Edits to a minibinder against a STAS/SEC14 domain-containing protein

Target, a STAS/SEC14 domain-containing protein from unclassified Deltaproteobacteria: MSEIVIDHSCKPIIFAKFTGPPEDQGILKYLDASDVDIARGEPYVLILEAMKLDTLSTTQRKLFASWIETNRLEIQRLCAGQAYVVPSVLQRMVIRSIFMLQPMPVAYKVFSTPKEAWEWCLERLEENNVTFEERIRTCPISA

Starting binder, 79 residues: NLSEEEAELFMRIGRFFQDAAWVERKREEKGNDGMSPEERRRQREILRSFREFMKSQFAKMGDEDGIADVDLFVEEQEQ

Predicted starting complex, target first:
């Protein structure tokens, strides 16, 4: 069963991972958690690791798009960057194609590994003067 | 919110990805040596057209990483 795992232990870096192809329940859980993160009102960066993004239905894609549009101003104010970790080359190209036509409201980048995404997120935090504990400079995510 | 032209492009891109996904699945299931001559022919046709079209789209957007991913994908499938 695909579930969303959300890890706040390294704030302001928030890490979310779909353990398999995203499903409706996991997507709703991710969006609910995202509502809480926005409501907290603190600057953050988000890493989303996912696979099989080409399997998202039109309805599922609309859920993500609708959430982004509803929260666009808060995302622009709070999010210093959005990283996507997508090991599959094909799936990375799917993500790039989506953003060709529907630009993200904040800086985003697509990576093949969590380590690359982590390093980019730290750069985003520094560029945006967001304070963070030294311990998070080491990426805790293997593979 | 997409223009008619943008919606048509999105649908066309989706078709290319459906074909590319077929290639990836067949290679994962059978390997290139396990495919029939017809499947190998379809594979070559899909990869050629996918490379041409998607590189052009990413180039128009200045997406160098996208261009590199297209070539990497095609090379992976042809091995």
């Amino acid at each position: 069963m695909s579930e969303i795992v959300i890890d706040h232990s390294c704030k302001p870096i928030i890490f979310a991972k779909f353990t398999g192809p995203p499903e409706d329940q996991g997507i709703l859980k991710y969006l609910d958690a995202s509502d809480v993160d926005i409501a907290r009102g603190e600057p953050y960066v988000l890493i989303l690791e996912a696979m099989k993004l080409d399997t998202l239905s039109t309805t599922q894609r609309k859920l993500f798009a609708s959430w982004i549009e509803t929260n666009r101003l808060e995302i622009q104010r709070l999010c210093a960057g959005q990283a996507y970790v997508v090991p599959s080359v094909l799936q990375r190209m799917v993500i790039r194609s989506i953003f060709m036509l529907q630009p993200m409201p904040v800086a985003y980048k697509v990576f093949s590994t969590p380590k690359e995404a982590w390093e980019w997120c730290l750069e985003r935090l520094e560029e945006n003067n967001v304070t963070f504990e030294e311990r998070i400079r080491t990426c805790p995510i293997s593979a | 919110n997409l223009s008619e032209e943008e919606a048509e492009l999105f649908m066309r891109i989706g078709r290319f990805f459906q074909d590319a996904a077929w290639v990836e699945r067949k290679r994962e299931e059978k390997g290139n040596d396990g495919m029939s001559p017809e499947e190998r022919r379809r594979q070559r046709e899909i990869l050629r057209s996918f490379r041409e079209f998607m590189k052009s789209q990413f180039a128009k957007m200045g997406d160098e990483d996208g261009i590199a991913d297209v070539d990497l994908f095609v090379e992976e499938q042809e091995q």

The site centered on a helical stretch of the target from Val89 to Leu101, largely hydrophobic but interrupted by Arg92 and Arg96. The binder's first helix lay against target Leu90, Met93, Val94, Ser97 and Leu101, its second against Met93, Arg96 and Met100, and its third against Val89, Leu90, Met93 and both arginines. All structures and changes in binding were computed, and none was measured. Below, residues belong to the binder unless assigned to the target.

The predicted effect of Glu6Tyr + Phe50Trp on binding was detrimental, so the starting design remained the running best. In the first helix, Glu6 had rested against target Leu101, whereas tyrosine found no lasting partner, and Ile13 met that leucine instead. In the second helix, tryptophan touched target Met93 just as phenylalanine had, so its extra bulk brought no new partner.

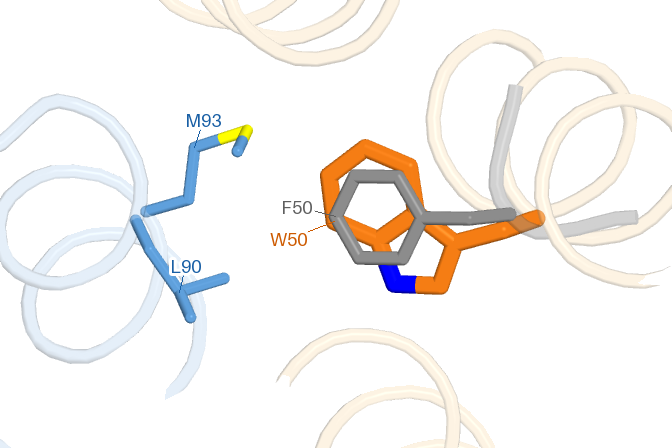
Phe50Trp beside target Leu90 and Met93, with the old side chain gray, the new one orange and target residues blue. These views use one predicted model apiece and draw its polar contacts as dashes; the text counts only contacts that most of the models share.

Glu6Asp + Phe17Tyr did essentially nothing to modelled binding and was set aside. The shorter aspartate still reached target Leu101. In the first helix, Tyr17 kept phenylalanine's contacts with target Leu90, Met93, Val94 and Ser97, adding hydrogen bonds to Ser97 and the Met93 backbone. These may only have repaid the cost of taking a hydroxyl out of water.

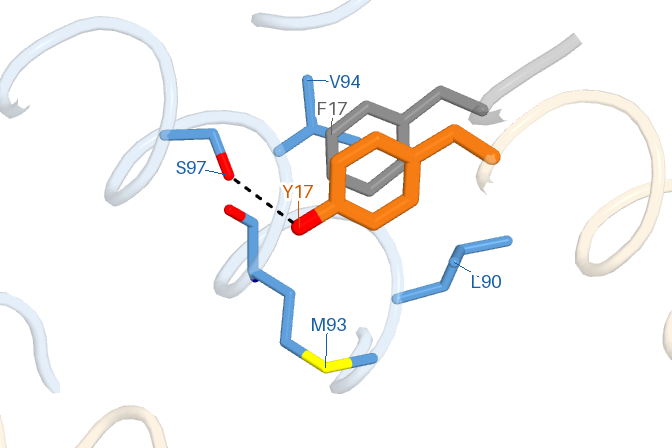
Phe17Tyr among target Leu90, Met93, Val94 and Ser97.

Relative to the running best, Gly66Pro + Phe73Met made the predicted interaction far weaker. Both positions lay in the third helix, where Gly66 had grazed target Arg96 and Phe73 had covered target Val89, Leu90 and Met93. The mutant could not be placed reliably on the target, so its contacts were unknown. Proline may have distorted the helix, or the missing ring may have loosened the hydrophobic patch.

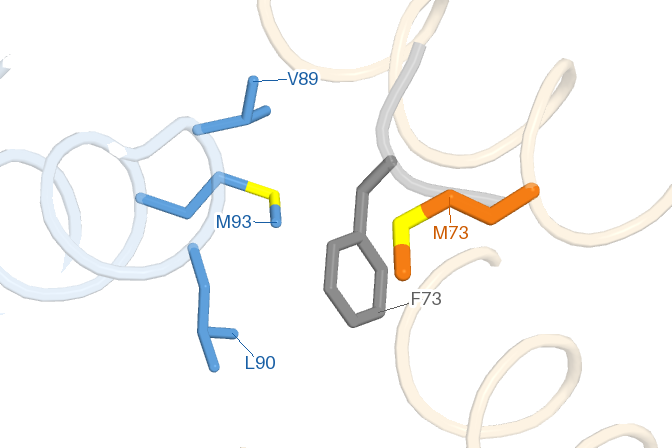
Phe73Met, overlaid on the earlier pose, with target Val89, Leu90 and Met93.

The predicted effect of Phe10Pro + Gly66Ser + Asp69Glu + Phe73His was that binding got weaker. The binder shifted on the target. In the first helix, Pro10 lost phenylalanine's contact with target Leu101 and only brushed target Arg61. Ser66 hydrogen bonded to target Arg96, but Glu69 kept only the Arg96 salt bridge, losing aspartate's hold on target Val89, Arg92 and Met93. The more polar His73 let go of target Leu90, and Phe17 slid toward target Asp54 and Gln91. No single edit could be blamed.

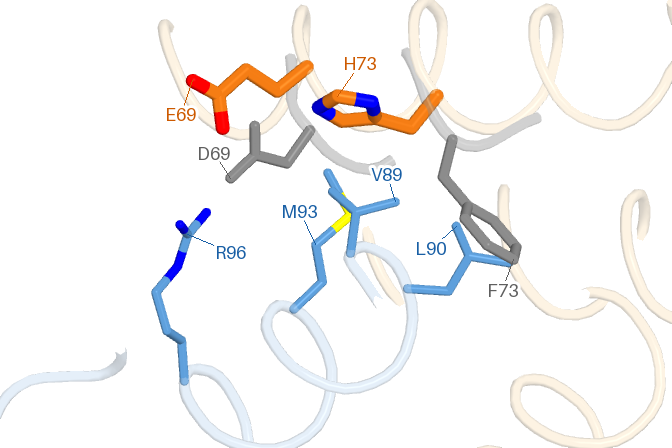
Asp69Glu and Phe73His with target Val89, Leu90, Met93 and Arg96, the old binder overlaid on the new pose.

The computed effect of Glu6Tyr + Phe17Met was neutral, and neither edit was kept. Tyr6 only skimmed target Leu101. Met17 held target Met93 and Val94 while giving up Leu90 and Ser97, and Phe58 lost touch with target Met93. Position 17 apparently did not need a ring.

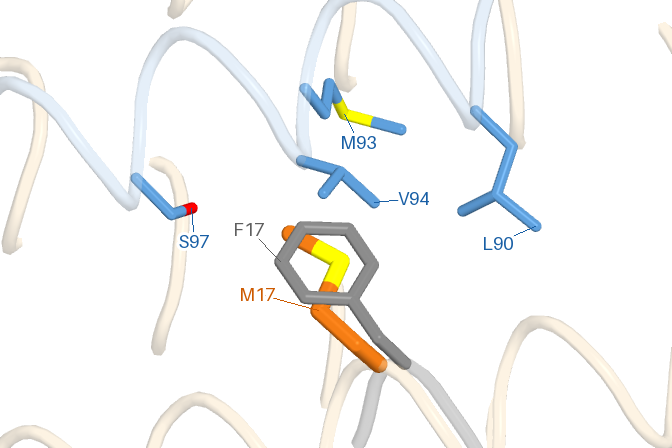
Phe17Met near target Leu90, Met93, Val94 and Ser97.

Glu52Lys + Asp65Glu improved predicted binding, and this mutant became the running best. Position 52, in the second helix, had no regular target partner with either charge. In the third helix, Asp65 had hardly reached target Arg96, while glutamate, one carbon longer, lay along it and formed a salt bridge. Elsewhere, Phe10 gained a backbone hydrogen bond to target Arg61 and contact with target Ala65, and Ala21 met target Asp54. The longer reach was a plausible cause, though it was not tested alone.

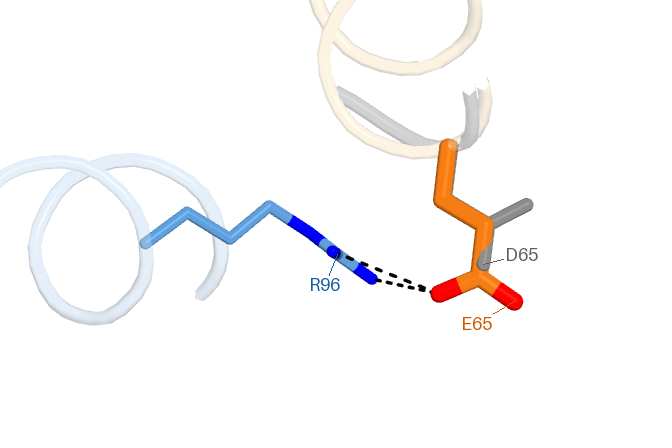
Asp65Glu and target Arg96, the old binder overlaid on the new pose.

Ala7Tyr + Phe17Leu + Glu65Gln made the modelled interaction stronger, and all three edits were carried forward. Tyr7, in the first helix, lightly touched target Thr58 as well as Lys62, which alanine had grazed. Leu17 kept only target Met93 and Val94, and uncharged Gln65 stayed against target Arg96 without the salt bridge. Meanwhile Phe10 traded target Ala65 for Thr58, Glu24 hydrogen bonded to target Ser88, and Arg25 paired with target Asp54 as Ala21 left it. The smaller leucine may have let the first helix settle differently, outweighing the lost bridge.

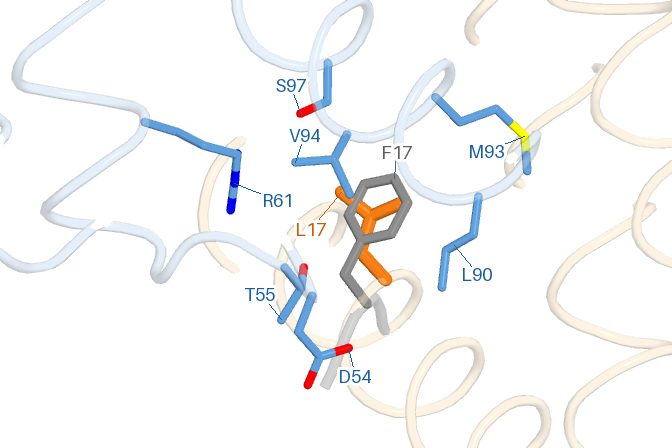
Phe17Leu with target Asp54, Arg61, Leu90, Met93, Val94 and Ser97.

With Glu6Arg + Arg25Trp, binding was expected to get weaker. Glu6 by then had no stable partner, and arginine added a hydrogen bond to the backbone of target Leu101. Further along the first helix, however, tryptophan could not replace the salt bridge from Arg25 to target Asp54 and made no lasting contact. Glu24 also lost target Ser88. Losing the charge pair probably cost more than the new bond returned.

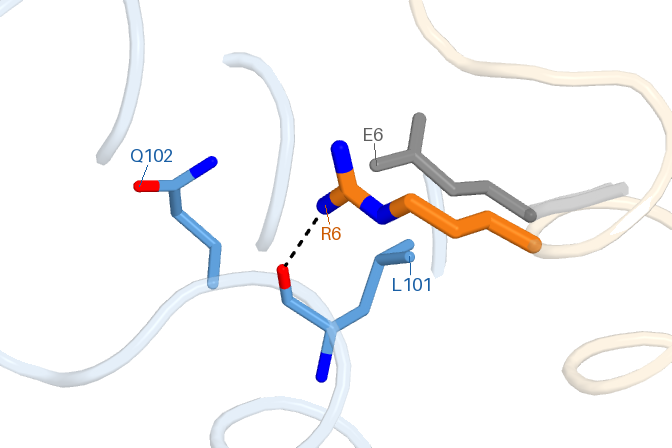
Glu6Arg beside target Leu101 and Gln102.

The effect of Leu2Phe + Leu9Phe on predicted binding was neutral, leaving the running best unchanged. In the N-terminal loop, Phe2 kept leucine's contact with target Leu101 and spread over target Lys62, Ala65 and Ser66. In the first helix, Phe9 reached target Leu101, which Leu9 no longer did. Tyr7 settled against target Thr58, while Glu24 lost target Ser88. More hydrophobic contact at this edge brought no net gain.

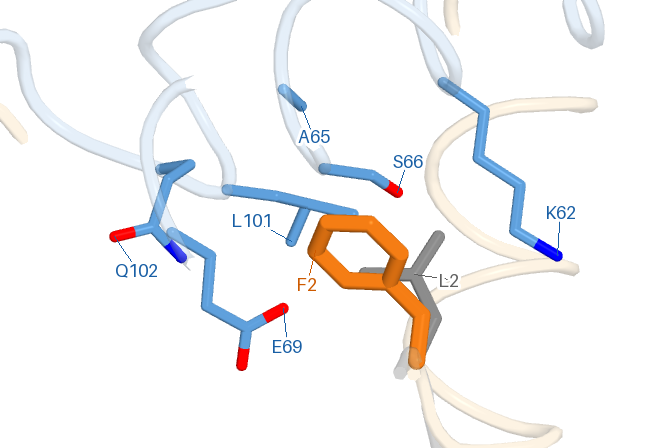
Leu2Phe with target Lys62, Ala65, Ser66 and Leu101.

Ile13Ala + Gln65Glu improved computed binding and became the running best. In the first helix, alanine still touched target Met100 despite being much smaller than isoleucine. Glu65 restored the salt bridge to target Arg96. Phe10 gained target Ile98, and Asp63, in the loop before the third helix, hydrogen bonded to target Tyr108, although Glu24 lost target Ser88 and Phe58 lost target Met100. A closer fit of the first helix and the recovered charge could both have contributed.

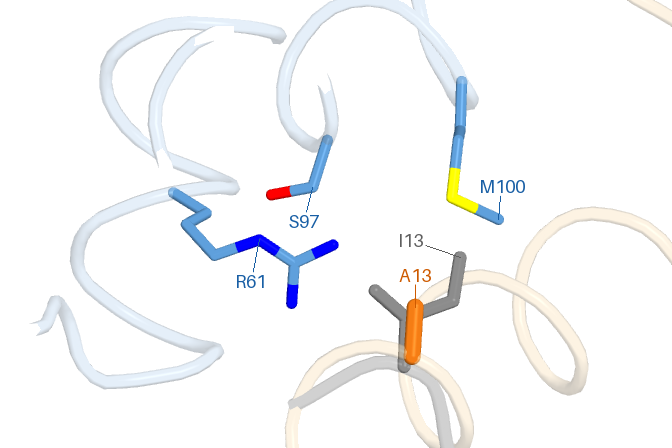
Ile13Ala with target Arg61, Ser97 and Met100.

Relative to the running best, Asn1His + Leu72Glu made the predicted interaction neither stronger nor weaker, and it was not kept. The N-terminal residue only brushed target Glu69 in either form. In the third helix, Glu72 preserved leucine's contact with target Val89 and added a salt bridge to target Arg92. The charges suited each other, but such a pair may be worth little when water competes for it.

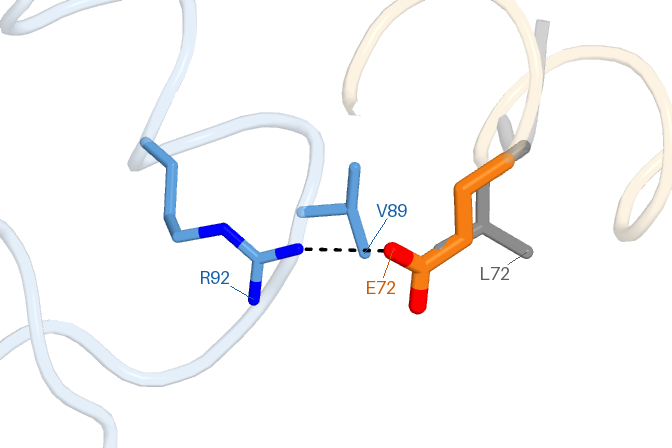
Leu72Glu beside target Val89 and Arg92.

Leu9Ala + Phe50Val + Leu72Glu was likewise expected to leave binding about the same, and was set aside. Position 9 grazed target Met100 before and after, and Glu72 again bridged to target Arg92. The smaller Val50 scarcely reached target Met93, which Phe50 had rested on, and Asp69 lost that methionine too. Thinner cover there may have offset any gain.

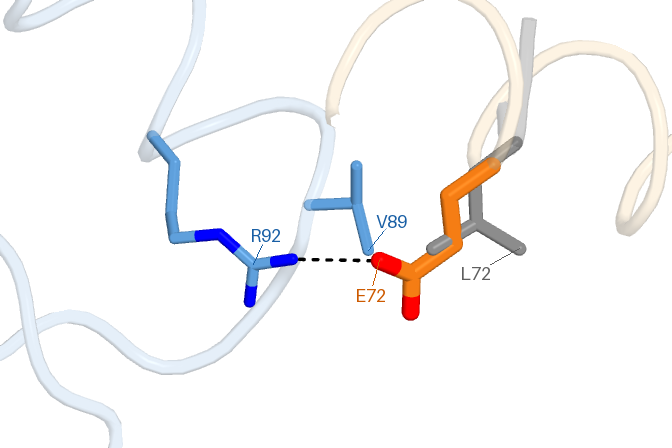
Leu72Glu with target Val89 and Arg92.

The modelled effect of Leu2Pro + Tyr7Ala + Arg48Lys + Glu76Arg was neutral, so the running best stood. Pro2 kept leucine's contact with target Leu101. Ala7 gave up tyrosine's contact with target Lys62 and just touched target Leu101, suggesting that the ring was dispensable. Position 48, in the second helix, stayed without a steady partner, and position 76, in the third, only skimmed target Val89 with either charge.

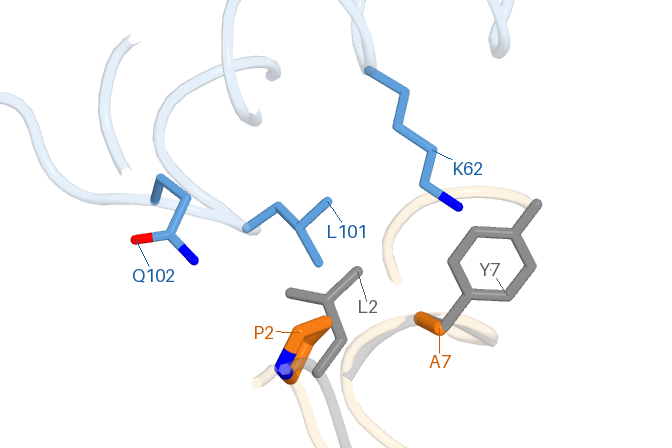
Leu2Pro and Tyr7Ala near target Lys62, Leu101 and Gln102.

Leu2Val + Gln57Leu greatly reduced predicted binding. Val2 still met target Leu101, and in the second helix Leu57 lay against target Met100 as glutamine had, so the edited residues' contacts did not explain the drop. Elsewhere, Tyr7 left target Lys62, and Phe10 lost target Thr58 and its backbone hydrogen bond to target Arg61 while gaining target Met100. That displacement of the first helix may have been the cost, though either edit could have caused it.

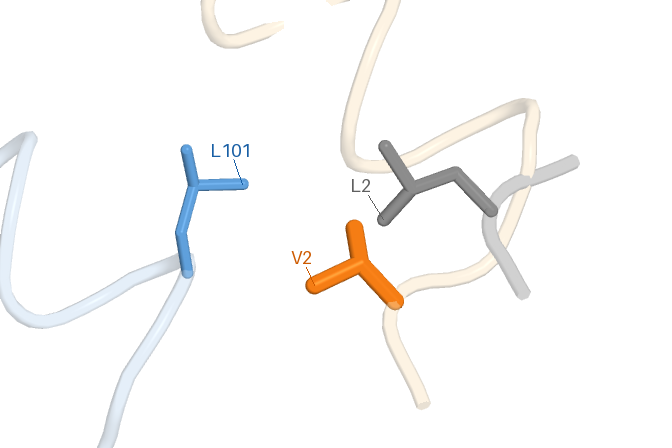
Leu2Val beside target Leu101, the old binder overlaid on the new pose.

Leu2Pro + Tyr7Ala + Leu9Ala + Leu72Glu made the computed interaction stronger and became the running best. Pro2 stayed on target Leu101, Ala7 left target Lys62, Ala9 grazed target Met100, and Glu72 added its bridge to target Arg92 while keeping target Val89. Every one of these edits had appeared in a neutral mutant, and the contacts did not show why this combination fared better. Small benefits may have added up, or been masked earlier by other edits.

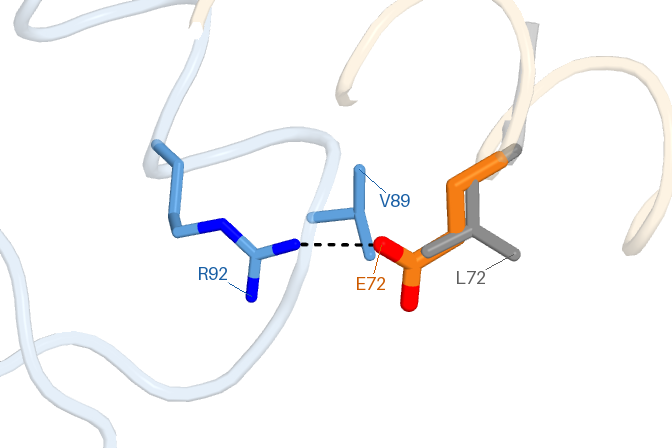
Leu72Glu next to target Val89 and Arg92.

With Phe10Tyr + Gly66Ala, binding was predicted to get weaker, and the mutant was discarded. Tyr10 kept phenylalanine's contacts with target Thr58, Arg61, Lys62, Ile98 and Leu101, and added target Met100 and hydrogen bonds to the target backbone at Arg61 and Ile98. Ala66, like glycine, only brushed target Arg96. Yet Met11 lost target Thr58, and Asp69 no longer lay against target Arg92. Burying the hydroxyl or adding a methyl at position 66 may have disturbed the fit.

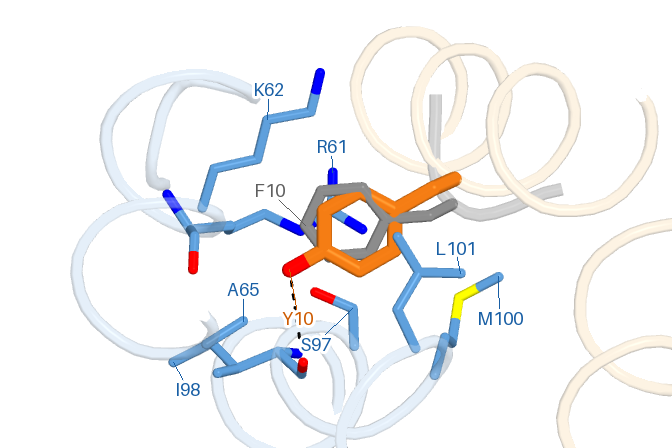
Phe10Tyr among target Arg61, Lys62, Ile98, Met100 and Leu101.

The best design overall differed from the start by Leu2Pro + Leu9Ala + Ile13Ala + Phe17Leu + Glu52Lys + Asp65Glu + Leu72Glu. Its interface was modelled with confidence, and its predicted binding was far better than the starting design's.

Final binder: NPSEEEAEAFMRAGRFLQDAAWVERKREEKGNDGMSPEERRRQREILRSFRKFMKSQFAKMGDEEGIADVDEFVEEQEQ

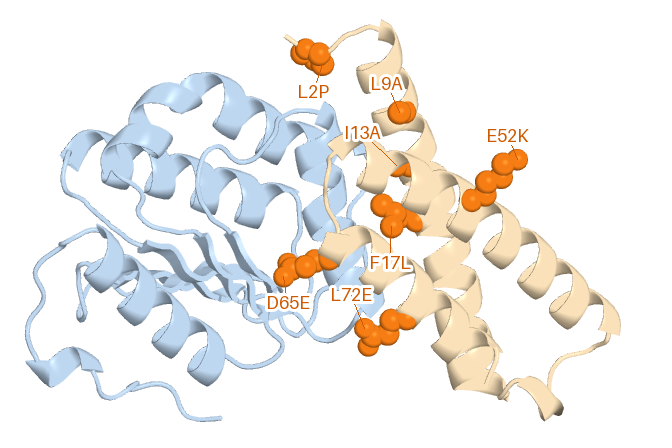
The whole final complex, with the target pale blue, the binder pale orange and side chains that differ from the start as orange spheres.

The predictions favored hydrophobic cover for the target's helix: Phe10 between target Arg61, Lys62, Ile98 and Leu101, Leu17 on target Met93 and Val94, and Phe50, Phe58, Val70 and Phe73 around target Met93. Alanine sufficed at positions 7, 9 and 13, while Gln57 and Met61 covered target Met100. They also favored complementary charges around this patch, with Asp63, Glu65 and Asp69 facing target Arg96, Asp69 and Glu72 facing target Arg92, and Arg25 facing target Asp54.

The predictions argued against mutants that replaced Phe10, Arg25, Gln57, Gly66 or Phe73, or put proline inside a helix, although these changes always came with other edits. Larger aromatic side chains and extra hydrogen bonds gave no dependable gain in predicted binding, and the designs that fared best paired a well-seated first helix with acidic side chains at the target's arginines.